# Side-chain replacements in a minibinder for an anti-sigma factor antagonist

The starting design is a 78-residue minibinder that rests two helices against an anti-sigma factor antagonist from Alphaproteobacteria.

Target sequence: MDWTEDARDGAIIAAPNGKIDESSAQDFGTKLEAAVERAAEAAAKLVVDCSGISYMSSRGLRALTLAKRKADGAGVKIMLAAPNGIVREILAISRYDKLFGVTDTVEGALAA

Starting design: SEAEKRAAEKEVRILFKIFKDLFEEALAMPGAPRDKKRFEYNGIEDAVEYLLNKAKEKGFDPQLIKDMEKVLKEVKKQ

In silico complex, binder last:
Amino acid sequence: MDWTEDARDGAIIAAPNGKIDESSAQDFGTKLEAAVERAAEAAAKLVVDCSGISYMSSRGLRALTLAKRKADGAGVKIMLAAPNGIVREILAISRYDKLFGVTDTVEGALAA
Amino acid sequence: SEAEKRAAEKEVRILFKIFKDLFEEALAMPGAPRDKKRFEYNGIEDAVEYLLNKAKEKGFDPQLIKDMEKVLKEVKKQ
């Protein structure tokens, strides 16, 4: 799993690329929490660009839940942008789309 | 079609495994805040119930349906 990060328009935009599976879920969670901390320090929202995520394991879902808890505690708005087919379905049926703001595009998340 | 049914069943098996694993991990992990565990269990219940209903409607493998019913029963006990 690769991770890229950008800052613009009052947001930090994190773009994980690849599979979030047993081998990468811990790294994903660590990087998510660090991005929440950077967003808090910058008084910015955190947008997670999900367009490069091809698969999400149960450990990946747990990492999202822990990051949401941390973001709430830090006053950071966290949004998920552009999830693809299977990731979008996972988020919808688990109600995670109710927990996060989910948008079709990164631009939509920036405007929210 | 039979190809569409097989593809749909494969997707349901992948999704069910994800939520079954999430449930088993939640049971095994002490120390998580109670309200976060409650959110995960509610999400797992909704997801497994959705997948179970789809499997029954499409007539998927009876063993898969039985496995889903078992997990759903256990989640509801939480």

On the binder's first helix, Leu15, Ile18 and Phe19 cover a largely hydrophobic patch that includes target Tyr55, Leu61, Ile86, Ile90 and Ile93. On the second, Ala47, Tyr50 and Leu51 gather around target Ile93, and Phe39 lies against target Tyr96 and Leu99. Binder Glu25, Glu40 and Asp46 form salt bridges with target Arg59, Arg62 and Arg95, respectively.

All structures here, and the binding outcomes judged from them, are computed rather than measured. Each trial makes one or more replacements in the template, meaning the best binder so far.

## Trial 1: Tyr50→Leu and Leu51→Ile

Hypothetically, would Tyr50→Leu with Leu51→Ile make this design worse at binding the target, or better?

Prediction: Far worse. Both original residues pack on target Ile93 from the second helix, and the variant cannot be placed reliably on the target. Reshaping this cluster may spoil its fit, but neither replacement can be blamed individually.

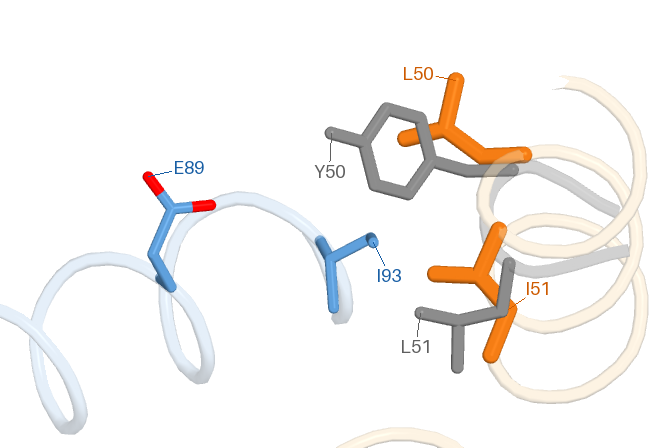
Tyr50→Leu and Leu51→Ile near target Glu89 and Ile93, with old side chains in gray, new ones in orange and target residues in blue. Only one of the repeated predictions is pictured each time, with dashes for its possible hydrogen bonds; the discussion ignores those that don't recur across predictions.

## Trial 2: Leu15→Val

Does Leu15→Val improve binding, or is it a liability?

Prediction: It's a liability. Leu15 reaches from the first helix to target Ile86, Glu89 and Ile90, and with valine the binder's position becomes uncertain. Valine is also hydrophobic, but it is shorter and less suited to helices, so it may fill this space poorly.

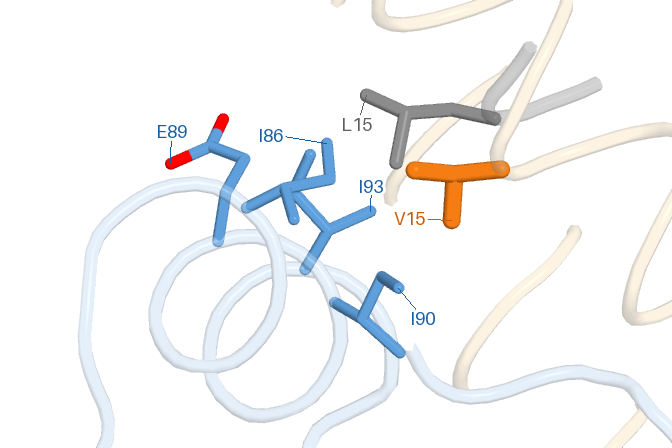
Leu15→Val with target Ile86, Glu89, Ile90 and Ile93.

## Trial 3: Lys54→Gln

Is the Lys54→Gln variant predicted to bind the target more strongly?

Prediction: No, it appears to bind more weakly. Lys54, on the second helix, only grazes target Glu89, and the variant has no dependable modelled pose. Losing a positive charge near that glutamate might matter, though so faint a contact explains little.

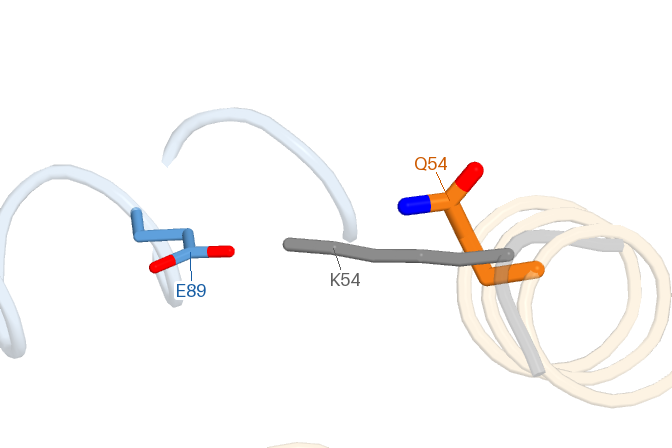
Lys54→Gln beside target Glu89.

## Trial 4: Asp21→Leu

Would Asp21→Leu hurt the binder's grip on the target?

Prediction: Yes, it would weaken binding greatly. Asp21, on the first helix, makes only glancing contact with target Ser58. The leucine variant settles into no clear position, and the contacts do not account for so large a loss.

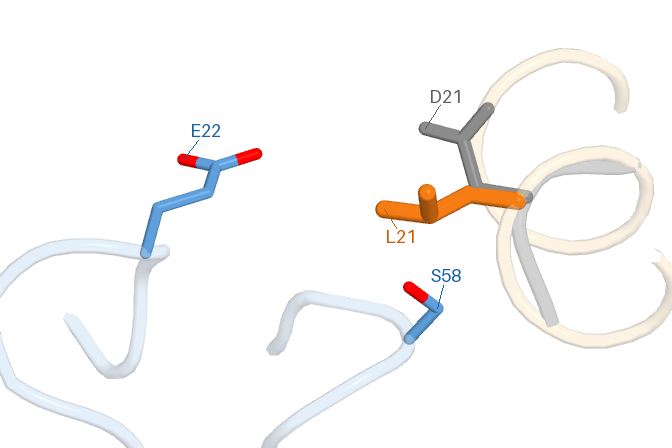
Asp21→Leu laid onto the template's pose, near target Glu22 and Ser58.

## Trial 5: Leu15→Lys and Ala47→Leu

If Leu15→Lys and Ala47→Leu were the only differences from the template, would binding remain the same?

Prediction: No, it would decrease sharply. Leu15 packs on target Ile86, Glu89 and Ile90, and Ala47 on target Ile93; the variant's contacts are uncertain. One replacement brings charge to a mostly hydrophobic patch and the other adds bulk close to the target, so either could contribute.

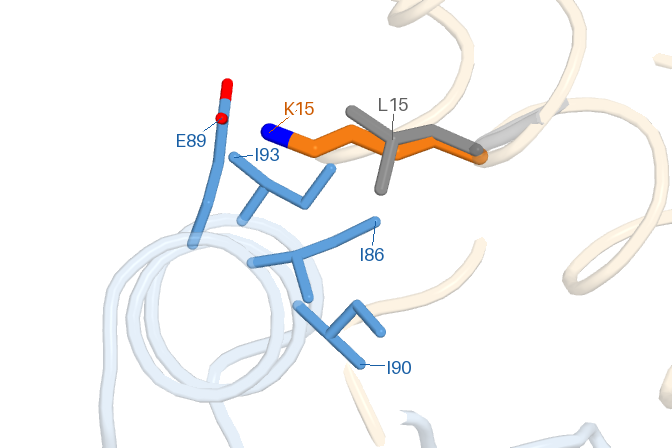
Leu15→Lys laid onto the template's pose, with target Ile86, Glu89, Ile90 and Ile93.

## Trial 6: Tyr50→Phe

Hypothetically, would Tyr50→Phe make binding worse or better?

Prediction: Worse. Tyr50 packs on target Ile93, and phenylalanine keeps the ring while dropping only the hydroxyl. Even so, the variant lacks a reliable pose, a result the packing contact does not explain.

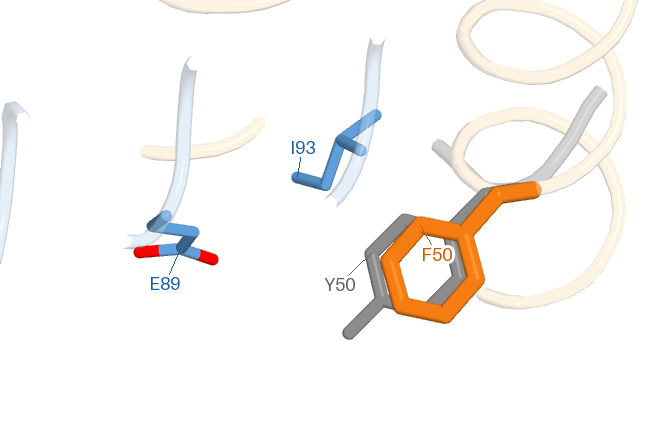
Tyr50→Phe near target Glu89 and Ile93.

## Trial 7: Glu40→Gln

Does Glu40→Gln improve binding, or is it a liability?

Prediction: It's a serious liability. Glu40, on the second helix, forms a salt bridge with target Arg62. Glutamine has nearly the same size and shape but no charge, and no convincing complex emerges with it. The charge pairing is therefore probably what matters.

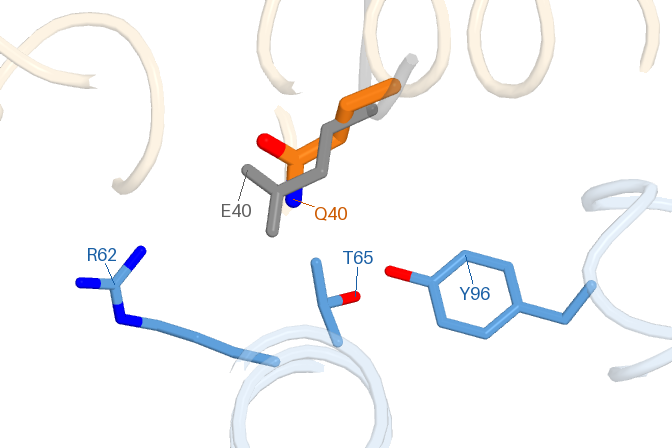
Glu40→Gln with target Arg62, Thr65 and Tyr96.

## Trial 8: Ala47→Val

Is the Ala47→Val variant predicted to bind more strongly?

Prediction: No, it appears to bind far more weakly. Ala47 touches target Ile93 despite having only a methyl side chain, which suggests that the second helix runs very close to the target. Branched valine may not fit there, and it leaves the binder's placement unresolved. The starting design remains the template.

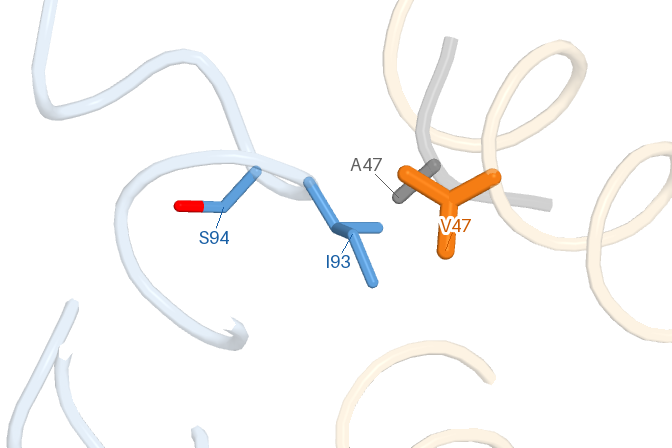
Ala47→Val beside target Ile93 and Ser94.

## Trial 9: Phe39→Met

Would Phe39→Met hurt the binder's grip on the target?

Prediction: No, it would improve it greatly. Phe39 packs on target Tyr96 and Leu99, whereas methionine keeps Leu99 and reaches target Thr65 and Lys68. Its flexible chain may follow this surface better than a rigid ring does.

Elsewhere, binder Glu40 gains a hydrogen bond to target Thr65, binder Asp46 gains packing on target Ser94, and binder Leu15 trades target Ile90 for Ile93. Together these suggest a small resettling of the interface. Met39 is carried forward.

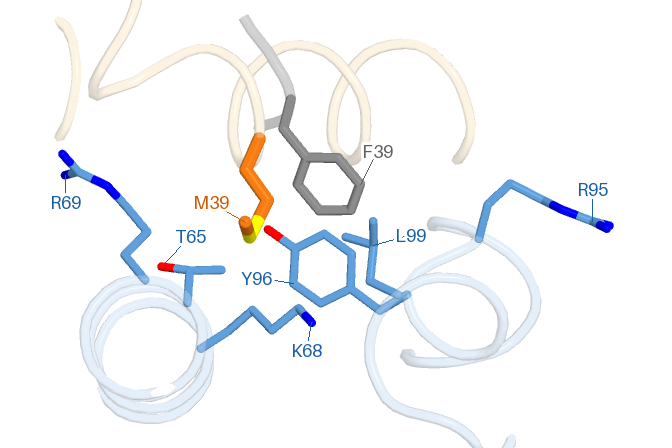
Phe39→Met among target Thr65, Lys68, Tyr96 and Leu99.

## Trial 10: Leu15→Lys

If Leu15→Lys were the only difference from the template, would binding remain the same?

Prediction: No, it would decrease. Leucine packs on target Ile86, Glu89 and Ile93, while lysine keeps only Glu89 and forms a salt bridge with it. Binder Glu11 also ceases to sit near that like charge. The better electrostatics apparently cannot make up for the lost hydrophobic packing, and Leu15 stays.

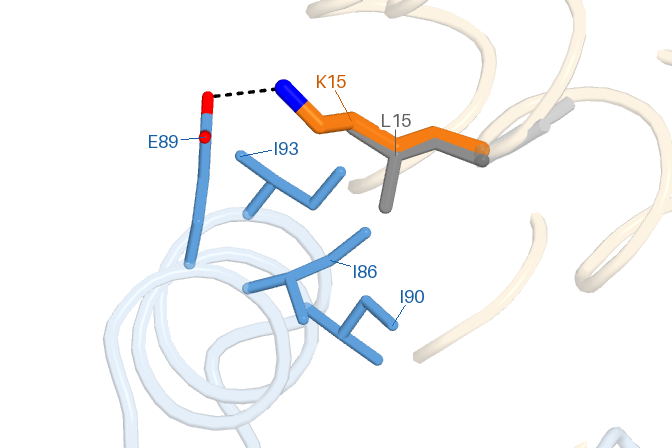
Leu15→Lys with target Ile86, Glu89, Ile90 and Ile93.

## Trial 11: Asp46→Asn

Hypothetically, would Asp46→Asn make this design worse at binding, or better?

Prediction: Better. In the template, Asp46 packs on target Ser94 and Arg95. Asparagine keeps both contacts and adds a hydrogen bond to the backbone of Ser94. Its amide can donate a hydrogen bond, as a charged aspartate cannot, which plausibly explains the gain. Although binder Ile18 and Ala47 lose packing on target Ile90 and Ser94, respectively, Asn46 joins Met39 in the template.

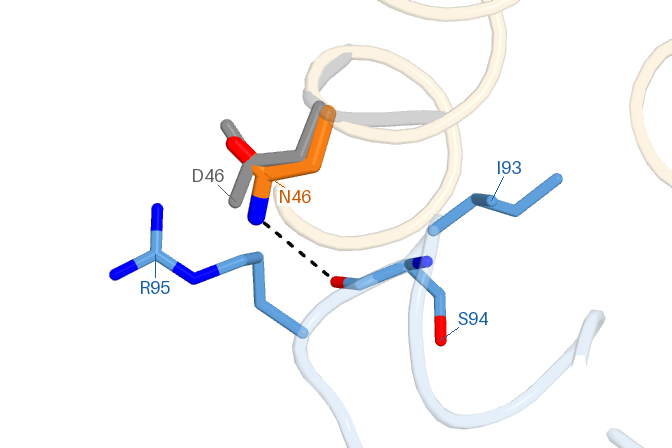
Asp46→Asn beside target Ile93, Ser94 and Arg95.

## Trial 12: Ala47→Met

Does Ala47→Met improve binding, or is it a liability?

Prediction: It's a major liability. Ala47 now both packs on target Ile93 and shares a backbone-to-backbone hydrogen bond with it. Methionine yields no trustworthy pose, suggesting that even a flexible side chain is too bulky where the backbones meet.

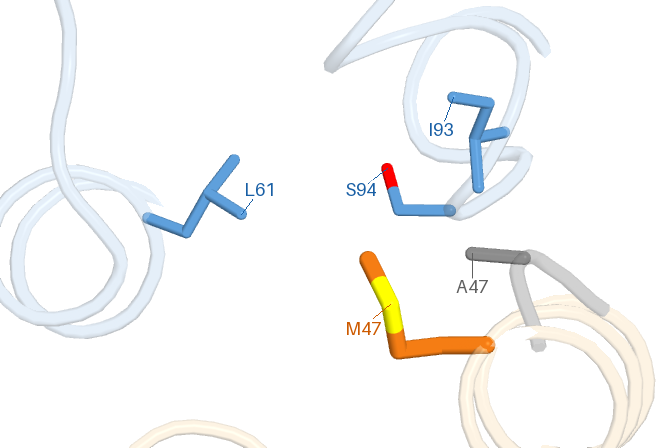
Ala47→Met with target Leu61, Ile93 and Ser94.

## Trial 13: Tyr50→Ala

Is the Tyr50→Ala variant predicted to bind more strongly?

Prediction: No, it appears comparable. Alanine still packs on target Ile93, as tyrosine does, so the ring and its hydroxyl seem dispensable in this template. The contacts do not show why the milder change to phenylalanine fares worse in the starting design. Tyr50 is retained.

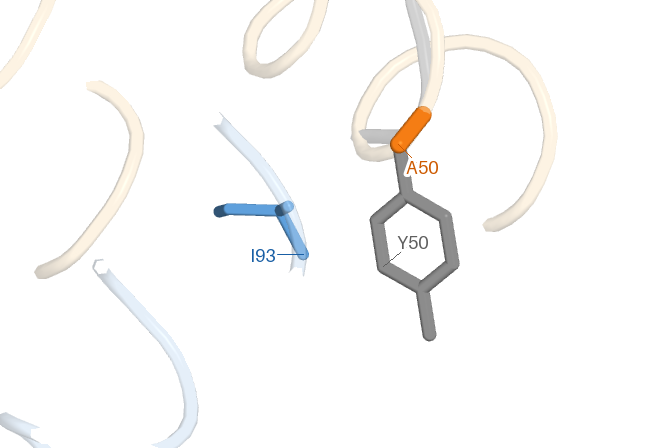
Tyr50→Ala beside target Ile93.

## Trial 14: Asp21→Thr and Ala47→Ile

Would Asp21→Thr with Ala47→Ile hurt the binder's grip?

Prediction: Yes, it would weaken binding severely. Asp21 merely brushes target Ser58, while Ala47 lies backbone to backbone with target Ile93. The variant cannot be positioned with confidence. Crowding by isoleucine would agree with the valine and methionine results, but Thr21 may share the blame.

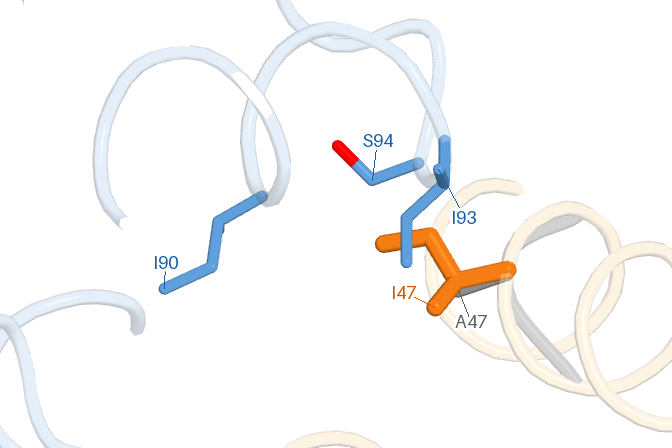
Ala47→Ile laid onto the template's pose, with target Ile90, Ile93 and Ser94.

## Trial 15: Gly43→Gln and Ala47→Met

If Gly43→Gln and Ala47→Met were the only differences from the template, would binding remain the same?

Prediction: No, it would fall steeply. Gly43, one helical turn from Ala47, lightly touches target Ser94 and Tyr96. With both binder residues enlarged, no clear arrangement emerges. Met47 alone already causes a large predicted loss, so the effect of glutamine remains unknown.

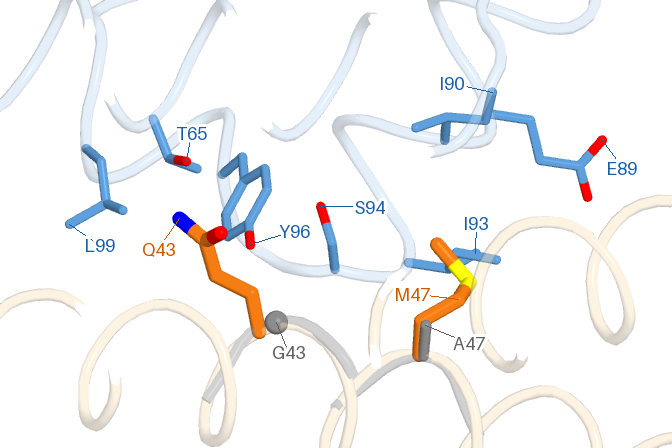
Gly43→Gln and Ala47→Met laid onto the template's pose, near target Ile93, Ser94 and Tyr96.

## Trial 16: Glu11→Arg and Lys36→Val

Hypothetically, would Glu11→Arg with Lys36→Val make binding worse or better?

Prediction: Better. On the first helix, Glu11 sits near the like charge of target Glu89. Arginine turns that likely repulsion into a salt bridge, packs on target Ile86 and hydrogen-bonds to the backbone of target Gly85. On the second helix, Lys36 has a backbone hydrogen bond with target Arg69, whereas valine packs on target Thr65, Leu66 and Arg69.

Binder Pro33 and Asp35 also gain packing on target Arg69, and binder Ile18 regains target Ile90, while binder Met39 loses contacts with target Lys68, Arg69 and Tyr96. Both replacements make chemical sense, but their contributions cannot be separated. Both enter the template.

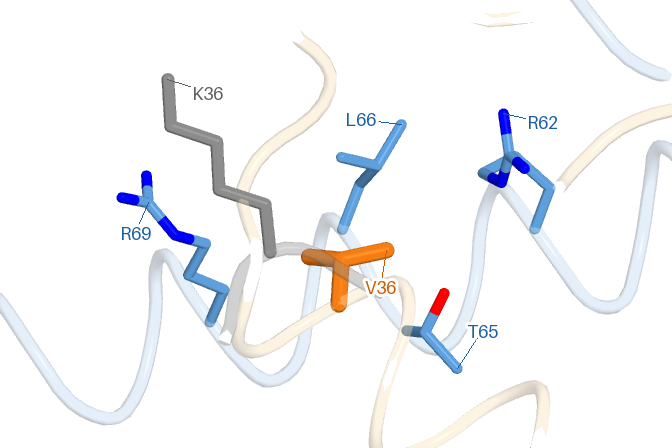
Lys36→Val with target Arg62, Thr65, Leu66 and Arg69.

## Trial 17: Leu22→Val and Leu51→His

Does Leu22→Val with Leu51→His improve binding, or is the pair a liability?

Prediction: It's a severe liability. Leu22, on the first helix, packs on target Ser58 and Leu61, and Leu51 on target Ile93. The variant's pose is too uncertain to read. Valine shortens one hydrophobic side chain and histidine makes the other more polar, so either could undermine the packing.

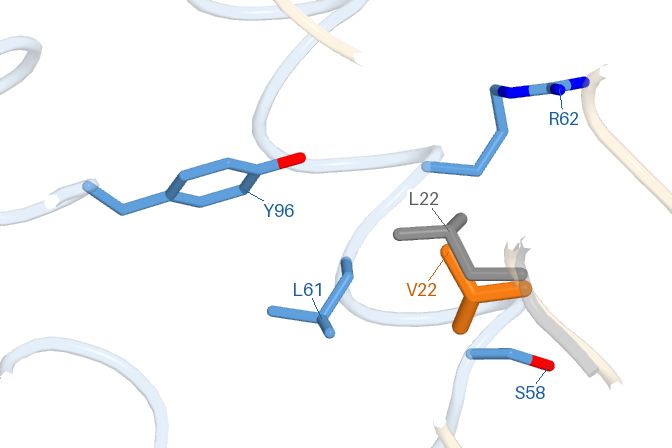
Leu22→Val laid onto the template's pose, near target Ser58, Leu61, Arg62 and Tyr96.

## Trial 18: Phe23→Leu and Met29→Glu

Is the variant with Phe23→Leu and Met29→Glu predicted to bind more strongly?

Prediction: No, it appears comparable. Position 23, on the first helix, makes no consistent target contact with either side chain. In the binder's loop, Met29 only skims target Arg62, while glutamate forms a salt bridge with it. That bridge may add little because the arginine already pairs with binder Glu40. Neither replacement is kept.

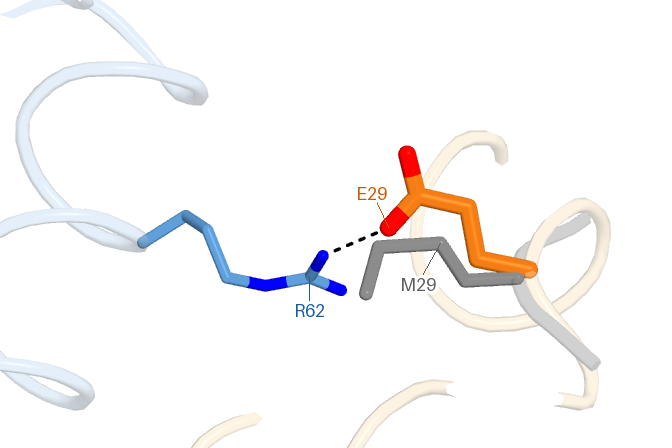
Met29→Glu beside target Arg62.

## Trial 19: Ala47→Tyr

Would Ala47→Tyr hurt the binder's grip on the target?

Prediction: Yes, it would weaken binding greatly. Tyrosine still packs on target Ile93, but loses alanine's backbone hydrogen bond with it and the packing on target Ser94. On the other helix, binder Arg11 and Leu15 lose packing on target Ile86, and Leu15 also loses target Ile93. The large ring seems to prop the interface open, and Ala47 stays.

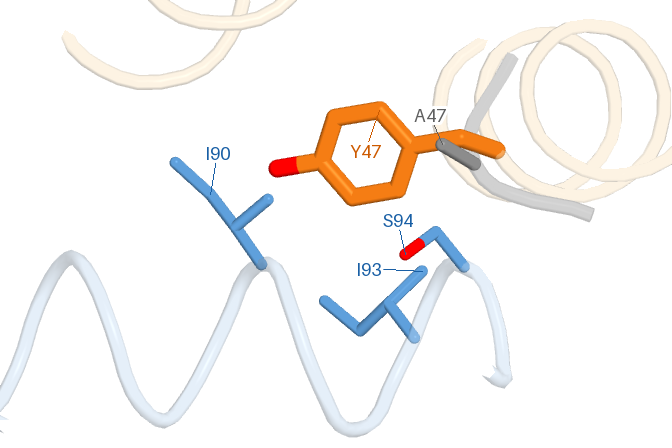
Ala47→Tyr with target Ile90, Ile93 and Ser94.

## The best design

The best design is the template from trial 16, carrying Glu11→Arg, Lys36→Val, Phe39→Met and Asp46→Asn. It is predicted to bind far better than the starting design, and its interface is modelled with confidence.

Final sequence: SEAEKRAAEKRVRILFKIFKDLFEEALAMPGAPRDVKRMEYNGIENAVEYLLNKAKEKGFDPQLIKDMEKVLKEVKKQ

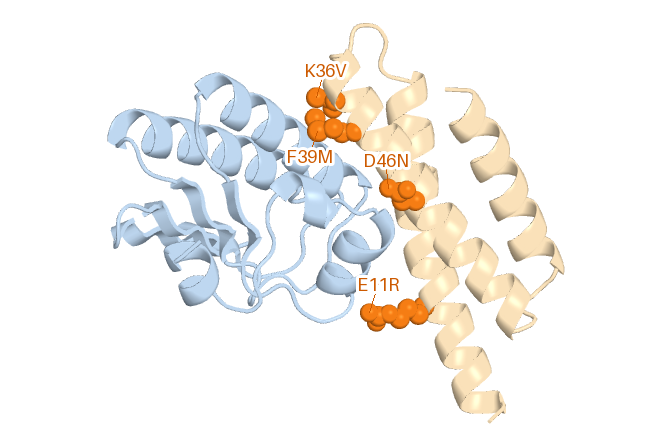
The whole final complex, with the target in pale blue, the binder in pale orange and side chains that differ from the start as orange spheres.

## What this target wants from a binder

The predictions favor hydrophobic cover over target Leu61, Ile86, Ile90 and Ile93, supplied here by binder Ile14, Leu15, Ile18, Phe19, Leu22 and Leu51. At binder position 15, leucine does better than shorter valine or charged lysine. Position 47 calls for a small residue, apparently so that the backbones can meet: every variant with something larger than alanine fares far worse. Beside it, position 46 favors asparagine, which bonds to the backbone of target Ser94.

Near target Thr65 and Leu99, binder position 39 favors flexible methionine over phenylalanine. Around the hydrophobic center, the predictions favor complementary charges, most clearly binder Glu40 against target Arg62. Binder Arg11, facing target Glu89, and binder Val36, facing target Leu66 and Arg69, are favored as a pair.

The predictions argue against adding bulk at binder position 47, neutralizing position 40 or trading hydrophobic packing for a salt bridge at position 15. They also caution against treating lightly touching residues as free to change, since both Asp21→Leu and Lys54→Gln lower predicted binding.